Engineer: The target is Skp, a bacterial outer membrane chaperone.
Target sequence: MKKTLLLSFLASAVAMASAKAETLPSPIIGVVEQATLDNSAAFKSIIDQIEKKRAEVQKEMTTIENDLKAQDKQLTEEQKKLSEKDFAVKRAAFEKRVHDAQEKIEIRRAQMELAVEEAKKKVYEAFLKVAEEVKKETGATLLMYKETIITADKSVDLTNQVKTKLDQALPTVTVVYKSEAEVKKQLMQQQPQQ
Starting nanobody sequence: QVQLQESGGGLVQAGGSLRLSCAASGSFIFLNVMGWYRQAPGKQRELLASILMSVIINYADSVKDRFTISRDNAKNTVYLQINSLKPEDTAVYYCNSRLPGSGVSRDNYWGQGTQVTVSS

Predicted structure:
Amino acid sequence: MKKTLLLSFLASAVAMASAKAETLPSPIIGVVEQATLDNSAAFKSIIDQIEKKRAEVQKEMTTIENDLKAQDKQLTEEQKKLSEKDFAVKRAAFEKRVHDAQEKIEIRRAQMELAVEEAKKKVYEAFLKVAEEVKKETGATLLMYKETIITADKSVDLTNQVKTKLDQALPTVTVVYKSEAEVKKQLMQQQPQQ
Amino acid sequence: QVQLQESGGGLVQAGGSLRLSCAASGSFIFLNVMGWYRQAPGKQRELLASILMSVIINYADSVKDRFTISRDNAKNTVYLQINSLKPEDTAVYYCNSRLPGSGVSRDNYWGQGTQVTVSS
Repeated sequence: MKKTLLLSFLASAVAMASAKAETLPSPIIGVVEQATLDNSAAFKSIIDQIEKKRAEVQKEMTTIENDLKAQDKQLTEEQKKLSEKDFAVKRAAFEKRVHDAQEKIEIRRAQMELAVEEAKKKVYEAFLKVAEEVKKETGATLLMYKETIITADKSVDLTNQVKTKLDQALPTVTVVYKSEAEVKKQLMQQQPQQ
Repeated sequence: QVQLQESGGGLVQAGGSLRLSCAASGSFIFLNVMGWYRQAPGKQRELLASILMSVIINYADSVKDRFTISRDNAKNTVYLQINSLKPEDTAVYYCNSRLPGSGVSRDNYWGQGTQVTVSS
């Protein structure tokens, strides 16, 4: 029987690992509704600003569409009047204008997406700061989203406290749109996917 | 988030027509390139048509005389009118949304697909 000494040595190591795991404190859990972010005054201010910008961009796109339609109609009429060589020059110029329009759309899409992402980040950062304050004030050691649990007592629900502090700390967020030049730089700095 | 839901597929006899619809949701969807693809069993997914705004349209050569893409930005809906259907048009038809640009497909979103079956 050559196994007895090794088994007692391994048993000692297991006991030490088990004792180490039992030193964590019992958590004191509060819950917060995830919808607090979307219901915040700051988030509502983002939505209002985006709606105004959307209308502006939509008007710009309609103008571009109407200009391209008019130029395409003109090309169709000129095809009968111009030599094949002269028509090819005008068609190439039109195709360049289509390409320039596509680039403008890409820039506008990136401007709006980046602005929304940055504004939402500010709301989330303020939410995290406020949640930390409420956690400390209530003696909680852990906050969870209410949506990730089956049920919790109202006594541990900190949603209203977090929302009130968030709306006080950040009543609005300014949505900032980068210039076309800044967006072009950022698009050119993107790394190719491999 | 972009969500896409196709409709309008079904069983149709050769020579018939269908109108496919794609209901789209998402921030700034009116600035995205919208497209229709199809995939027959055992084949790769192929691009049929794409549209940017309501006027910048491209078609695959195999379908340009029979298929028409259109877009209603007020309804956030993209349509594919498919005419003179042939048995080889039998496939699952997918709606796609992607960011505009010249590169490889970026931020692609796909619908669940709608089946089109063309009988002889």
All structures and binding outcomes discussed here are computed; none has been measured.

Engineer: The starting design is our first template, numbered sequentially along its chain. The first mutant is Phe30Pro/Val55Gly. In the template, the binder's Phe30 rests against the target's Arg54, Val57 and Gln58, and its Val55 against Glu65 and Lys69. Tell me whether this pair is predicted to leave the binder binding the target better or worse than the template.

Analyst: Far worse, by prediction, so the template stays. The model can't place either new side chain with confidence. Both replacements remove nonpolar bulk, which probably hurts, but the pair doesn't show which one matters more.

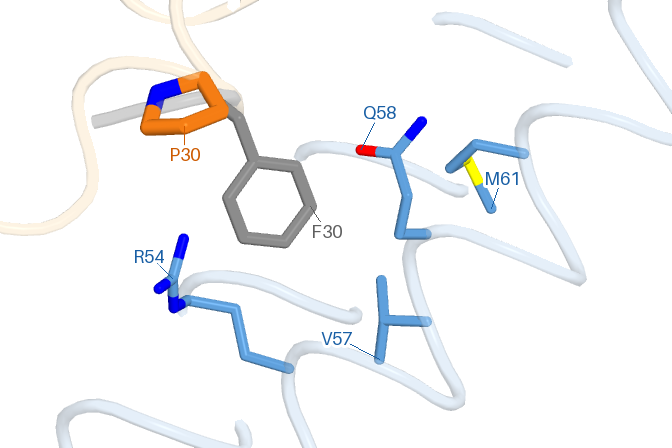
Close-up of Phe30Pro near target residues Arg54, Val57, Gln58 and Met61, with the old side chain gray, the new one orange and the target's residues blue. Only one of the repeated predictions is pictured each time, with dashes for its possible hydrogen bonds; some don't hold up in repeat predictions, and the text doesn't count them.

Engineer: Next is Ser27Thr/Asn32Ser, on the same template. The binder's Ser27 only grazes the target's Arg54 and Arg109, while Asn32 hydrogen-bonds to Arg109. Is this mutant predicted to hold onto the target as well as before?

Analyst: No, it is predicted to hold on less well, and the template is kept. Thr27 gains a hydrogen bond to Arg109, and Ser32 keeps one. Elsewhere, the binder's Arg71 forms a salt bridge with Glu65 and Phe30 reaches Met61. However, Phe28 loses Ile50, and Leu31 loses Val57 and Met61. Perhaps the added polar contacts don't repay that lost nonpolar contact.

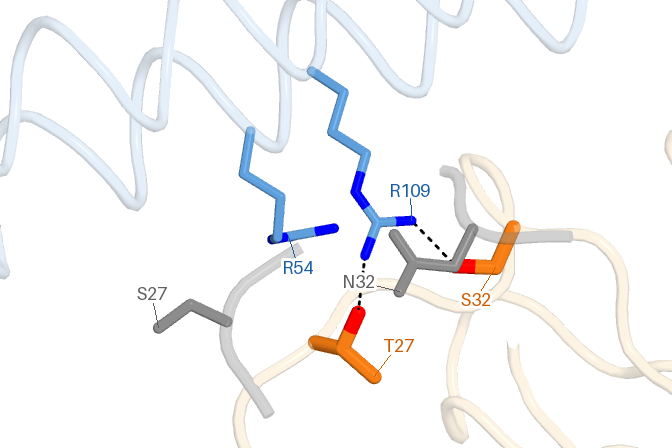
Close-up of Ser27Thr/Asn32Ser near target residues Arg54 and Arg109.

Engineer: Now Asn32Ile/Ile56Thr. Asn32 has that hydrogen bond to the target's Arg109, and the binder's Ile56 sits against Val98 and Gln102. Is predicted binding gained or reduced?

Analyst: Reduced, by a large margin, so the template is unchanged. Neither new residue gets a reliable placement. Isoleucine's side chain can't hydrogen-bond to Arg109, and threonine is more polar than the isoleucine it replaces. Either change could contribute; the pair can't divide the blame.

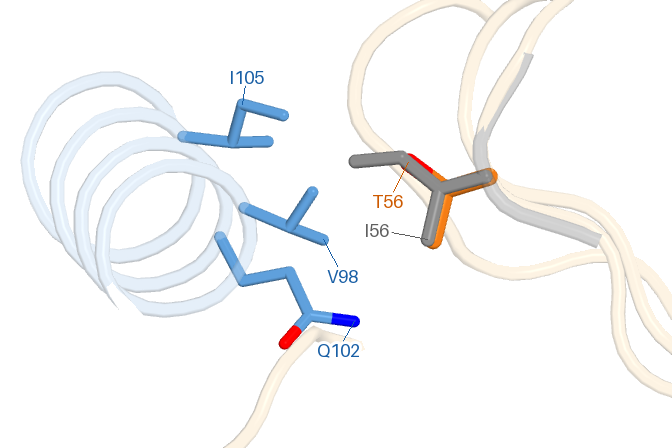
Close-up of Ile56Thr, with the mutant laid onto the template's pose, near target residues Val98, Gln102 and Ile105.

Engineer: A single replacement this time: Phe28Ile. The binder's Phe28 lies against the target's Ile50, Arg109, Met112 and Val116. Does predicted binding survive it intact?

Analyst: No, it is predicted to weaken, and the template holds. Ile28 still touches Arg109 and Met112, and its backbone hydrogen-bonds to Arg109, but contact with Ile50 and Val116 is gone. That loss fits the drop, though it doesn't prove that position 28 needs a large side chain.

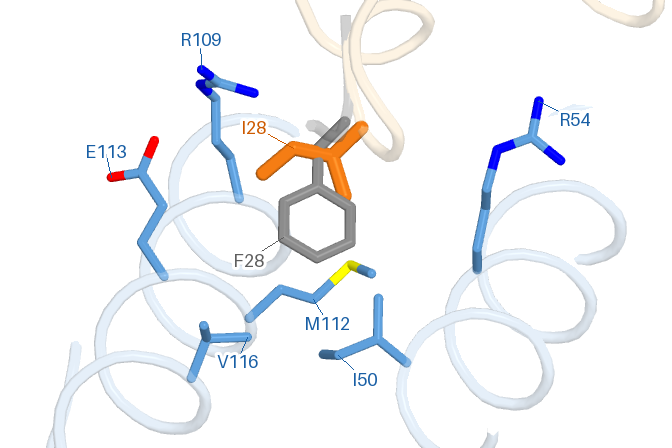
Close-up of Phe28Ile near target residues Ile50, Arg54, Arg109, Met112, Glu113 and Val116.

Engineer: Then Leu31Arg/Leu52Val. The binder's Leu31 touches the target's Val57, Met61, Ile105, Arg108 and Arg109; its Leu52 touches Gln102 and Ile105. Tell me whether the mutant is predicted to bind better or worse than the template.

Analyst: Much worse, on the prediction, so the template remains. No dependable pose emerges for either residue. Arg31 would bring positive charge towards the target's Arg108 and Arg109, a likely source of repulsion. Val52 is also shorter than leucine, and its share of the loss is unknown.

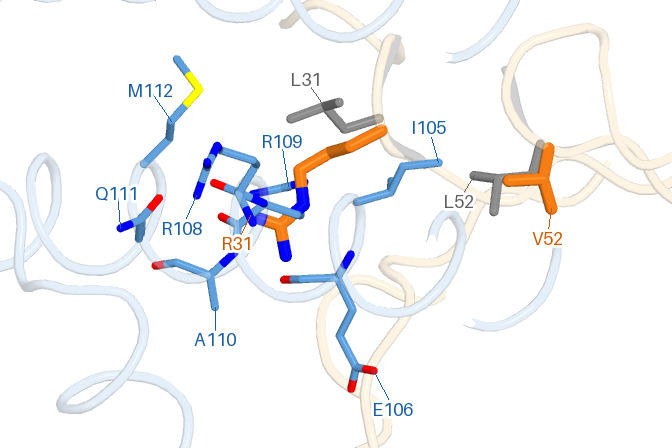
Close-up of Leu31Arg/Leu52Val, with the mutant laid onto the template's pose, near target residues Ile105, Arg108, Arg109 and Met112.

Engineer: Next, Ile56Asn/Gly101Tyr. Ile56 sits on the target's Val98 and Gln102, and the binder's Gly101 has only marginal contact with Glu106. Does this mutant hold on as well as before, by prediction?

Analyst: Yes, about equally well, which is no reason to replace the template. The binder adopts a different pose, with Asn56 lightly touching Arg91 and Glu95, and Tyr101 lightly touching Gln191. These slight contacts don't explain why binding is predicted to hold up. Because the pose changes, the result doesn't show that Ile56 is dispensable in the original one.

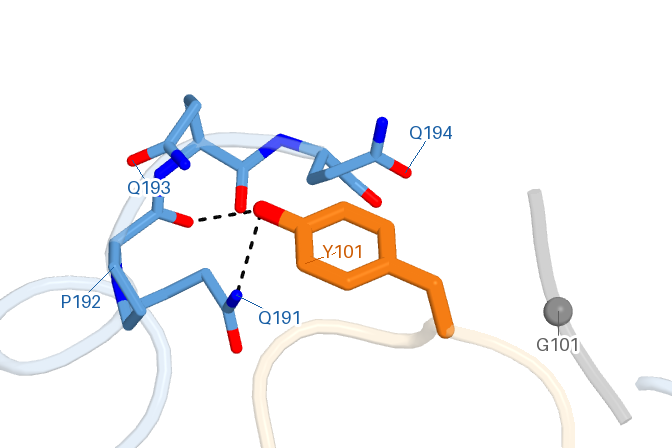
Close-up of Gly101Tyr, with the template laid onto the mutant's pose, near target residues Gln191, Pro192, Gln193 and Gln194.

Engineer: Now Leu31Ala/Ser54Tyr. Leu31 has the broad contact I described, and the binder's Ser54 hydrogen-bonds to the target's Glu65 through both backbone and side chain. Is predicted binding gained or reduced?

Analyst: Reduced, and heavily, so the template stands. Neither replacement is placed with confidence. Alanine offers much less nonpolar surface than leucine, while tyrosine is far bulkier than serine. Both are plausible problems, and the pair leaves them tangled.

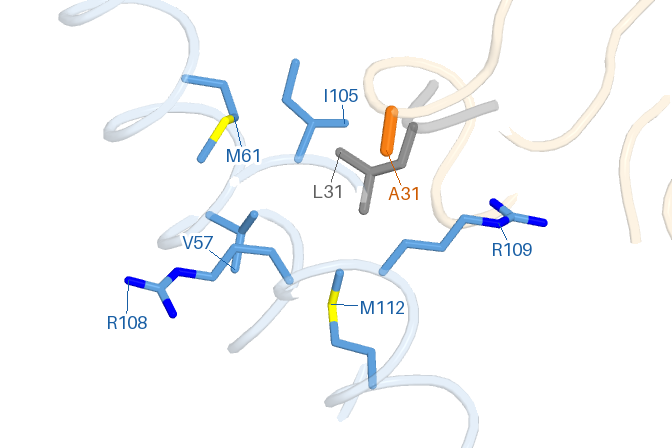
Close-up of Leu31Ala near target residues Val57, Met61, Ile105, Arg108, Arg109 and Met112.

Engineer: Another single replacement: Leu99Tyr. The binder's Leu99 touches only the target's Arg109. Does predicted binding survive it intact?

Analyst: Yes, and it is predicted to improve, so this mutant becomes the template. Tyr99 covers Glu106 as well as Arg109. Nearby, the binder's Arg106 gains a salt bridge with Glu113, though it also sits close to the like-charged Arg109. Phe28 trades Ile50 for Glu113. A likely reason is that the larger aromatic side chain covers more of this charged surface.

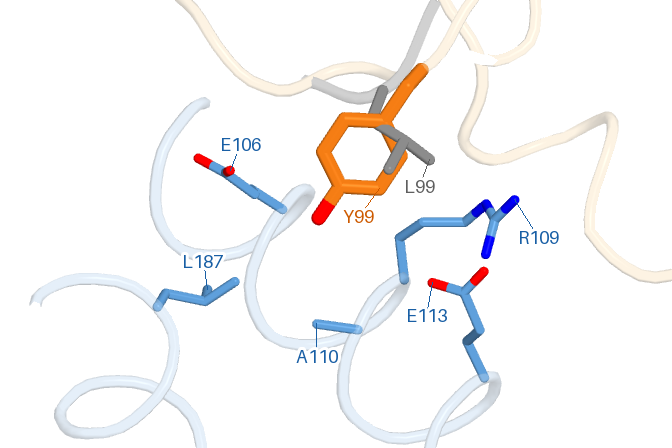
Close-up of Leu99Tyr near target residues Glu106, Arg109, Ala110, Glu113 and Leu187.

Engineer: On the Tyr99 template, take Leu52Gly/Ser54His. Leu52 now touches the target's Ile105, and Ser54 keeps its backbone and side-chain hydrogen bonds to Glu65. Tell me whether this is predicted to bind better or worse than the template.

Analyst: Far worse, according to the prediction; the template is retained. The model settles on no trustworthy position for either residue. Glycine removes the side chain that met Ile105, and histidine is bulkier than serine. Their separate costs can't be read from this mutant.

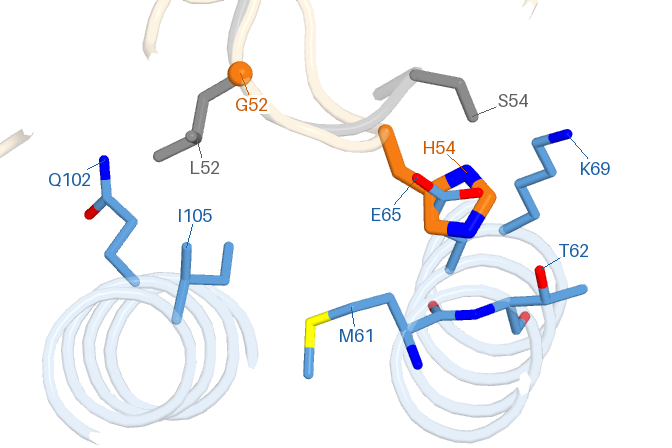
Close-up of Leu52Gly/Ser54His, with the mutant laid onto the template's pose, near target residues Met61, Glu65, Gln102 and Ile105.

Engineer: Then Phe30Tyr/Leu52Pro. Phe30 lies on the target's Arg54, Val57 and Gln58; Leu52 again meets Ile105. Is the mutant predicted to hold on as well as before?

Analyst: No, it is predicted to hold on far less well, so the template stays. Again, neither side chain is confidently placed. Tyrosine keeps the ring but adds a polar hydroxyl, while proline restricts the backbone and lacks leucine's reach. Proline may be the more disruptive, but that is untested.

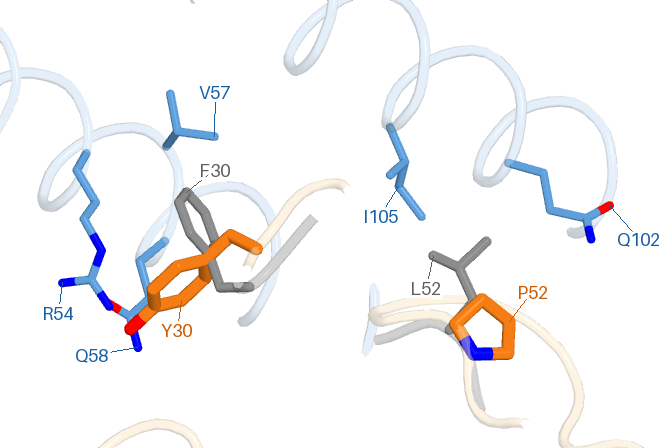
Close-up of Phe30Tyr/Leu52Pro, with the mutant laid onto the template's pose, near target residues Arg54, Val57, Gln58, Gln102 and Ile105.

Engineer: Next comes Phe28Trp/Ile56Pro. Phe28 now sits on the target's Arg109, Met112 and Glu113, and Ile56 on Val98 and Gln102. Is predicted binding gained or reduced?

Analyst: Sharply reduced, so the template doesn't change. Both new residues lack a credible placement. Tryptophan may be too bulky for its site, and proline may strain the loop, but the contacts can't choose between those explanations.

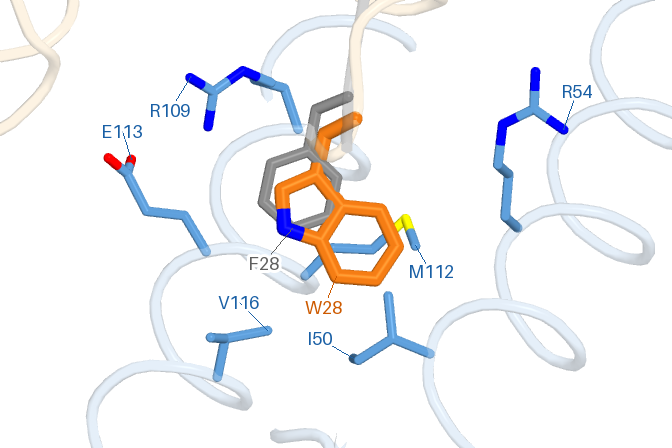
Close-up of Phe28Trp, with the mutant laid onto the template's pose, near target residues Ile50, Arg109, Met112 and Glu113.

Engineer: Now Asn32Leu/Tyr99Leu. Asn32 hydrogen-bonds to the target's Arg109, and Tyr99 covers Glu106 and Arg109. Does predicted binding survive intact?

Analyst: No, it is predicted to weaken greatly, and the template is kept. The pose shifts: Leu32 rests on Arg109 without the hydrogen bond, and Leu99 only skims that residue. Ile56 loses Gln102, and Pro100 loses Arg109. Since Leu99 was in the starting design, this mutant is that design plus Asn32Leu. The size of the drop suggests that losing the polar Asn32 adds its own cost.

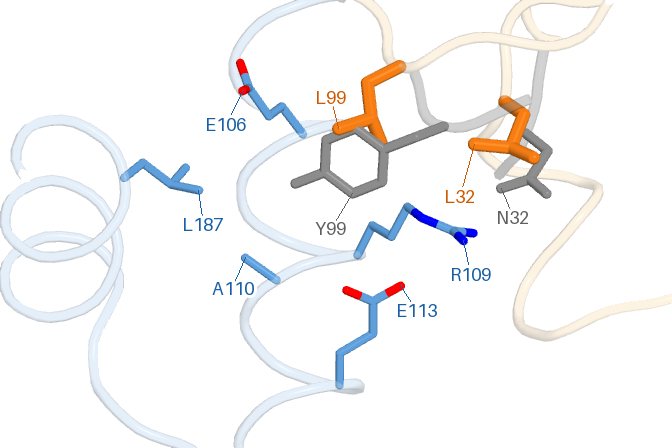
Close-up of Asn32Leu/Tyr99Leu near target residues Glu106, Arg109, Ala110, Glu113 and Leu187.

Engineer: What about Tyr99Asp alone, replacing the same contact with Glu106 and Arg109? Tell me whether it is predicted to bind better or worse than the template.

Analyst: Worse, by prediction, so Tyr99 stays. Asp99 forms a salt bridge with the target's Arg109 but sits close to Glu113, which is also negative. The binder's Arg106 loses its salt bridge with Glu113, although Phe28 regains Ile50. One attractive charge pair probably doesn't replace tyrosine's broader contact.

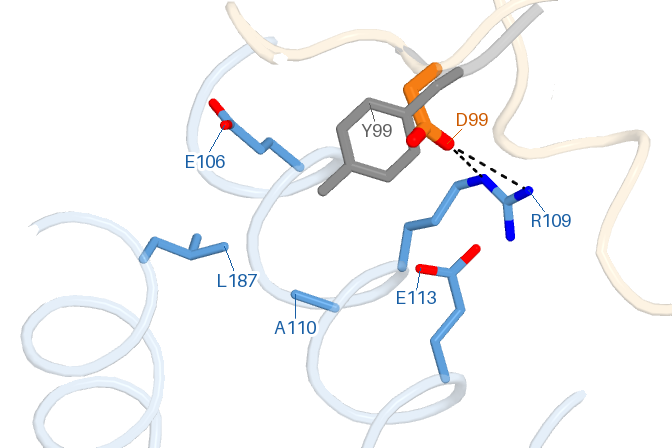
Close-up of Tyr99Asp near target residues Glu106, Arg109, Ala110, Glu113 and Leu187.

Engineer: Next, Leu31Phe on its own. Leu31 touches the target's Val57, Met61, Ile105, Arg108 and Arg109. Is this mutant predicted to hold on as well as before?

Analyst: No, it is predicted to do far worse, and the template stands. Phe31 meets Val57, Ile105, Arg109 and Met112, but not Met61 or Arg108. Phe30 loses Arg54 and Val57, and Phe28 loses Glu113. The larger ring probably disturbs its neighbours, so its own contacts don't make up the difference.

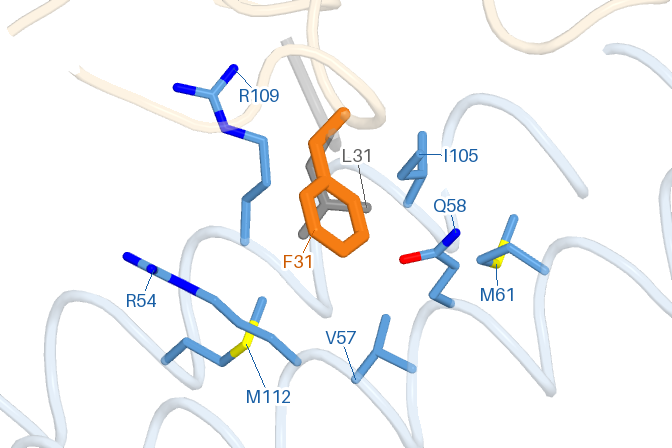
Close-up of Leu31Phe near target residues Val57, Met61, Ile105, Arg109 and Met112.

Engineer: Then Phe28Leu/Pro100Val. Phe28 touches the target's Arg109, Met112 and Glu113; the binder's Pro100 touches Ile105 and Arg109. Is predicted binding gained or reduced?

Analyst: Gained, so this mutant becomes the template. Leu28 keeps only Met112, while Val100 reaches Gln102, Ile105 and Glu106. Phe30 adds Met61, but Leu31 gives up Val57 and Arg108, and Ile56 gives up Gln102. Val100's wider contact may help, yet the pair can't assign credit. It also shows that a smaller residue at 28 is tolerable in some company.

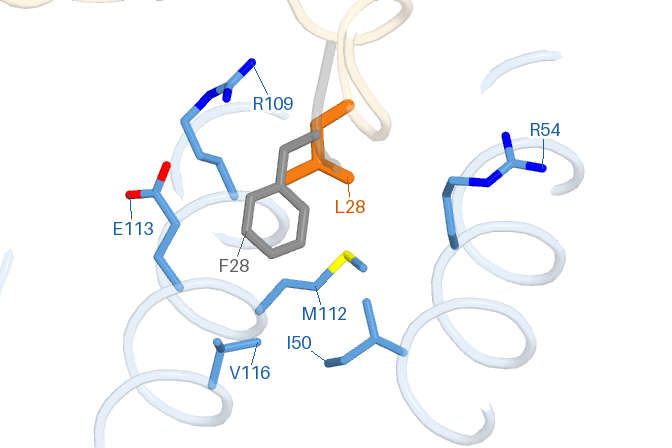
Close-up of Phe28Leu near target residues Ile50, Arg109, Met112, Glu113 and Val116.

Engineer: On that template, consider Ser54Tyr/Val100Tyr. Ser54 hydrogen-bonds to the target's Glu65, and Val100 covers Gln102, Ile105 and Glu106. Does predicted binding survive intact?

Analyst: No, it is predicted to weaken severely, so the template remains. Neither tyrosine finds a convincing position. Both are much larger than the residues they replace, so crowding is a reasonable suspicion, but it can't be pinned to one site.

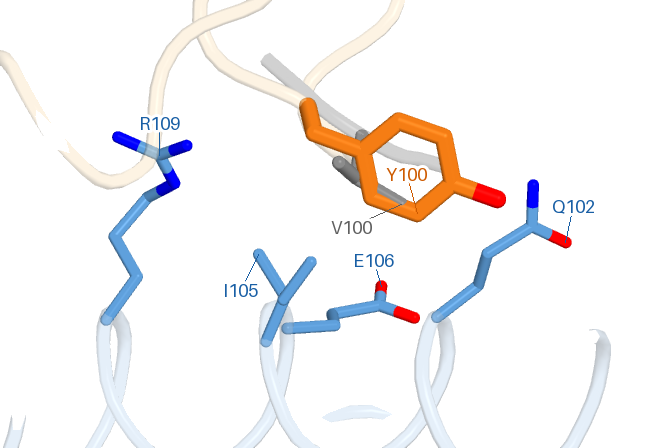
Close-up of Val100Tyr near target residues Gln102, Ile105, Glu106 and Arg109.

Engineer: Which design finishes as the overall best?

Analyst: The Phe28Leu/Pro100Val mutant, which also carries Leu99Tyr. It is predicted to bind far better than the starting design, with moderate confidence in its modelled interface.
Final sequence: QVQLQESGGGLVQAGGSLRLSCAASGSLIFLNVMGWYRQAPGKQRELLASILMSVIINYADSVKDRFTISRDNAKNTVYLQINSLKPEDTAVYYCNSRYVGSGVSRDNYWGQGTQVTVSS

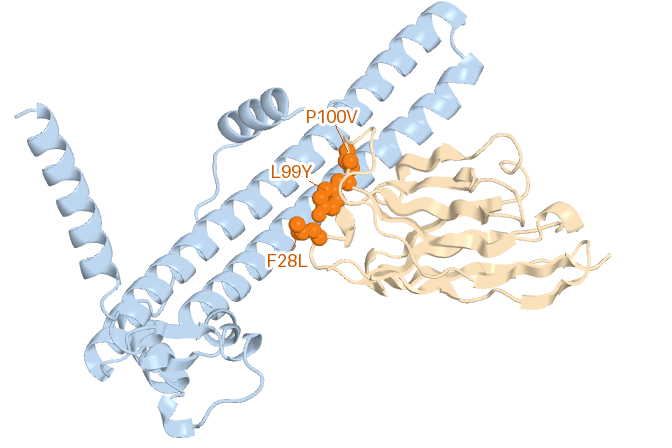
The whole final complex, with the target pale blue, the binder pale orange and the side chains that differ from the start shown as orange spheres.

Engineer: So what does this target want from a binder?

Analyst: The predictions favor a nonpolar core with polar contacts around it. Leu31 is the clearest anchor, against the target's Met61 and Ile105: phenylalanine alone is far worse there, and arginine and alanine fail in pairs. Phe30 and Leu52 also look worth keeping as nonpolar residues, though their replacements were only tried in pairs.

Position 32 favors a polar side chain that can hydrogen-bond to Arg109; both mutants with a nonpolar residue there fall far behind. Ser54, beside Glu65, seems best left small and polar, since every mutant with a bulkier residue there does badly, always alongside another change. At 99, tyrosine is favored over leucine and aspartate.

Val100 suits the surface around Ile105, but its benefit is tied to Leu28. Position 28 itself remains unsettled: isoleucine alone costs binding, while leucine appears in the best design. Ile56 is also uncertain, because asparagine is tolerated only alongside Tyr101 and in a different pose. The predictions advise against proline in these contact loops, positive charge near Arg108 and Arg109, and extra bulk at 31 or 54.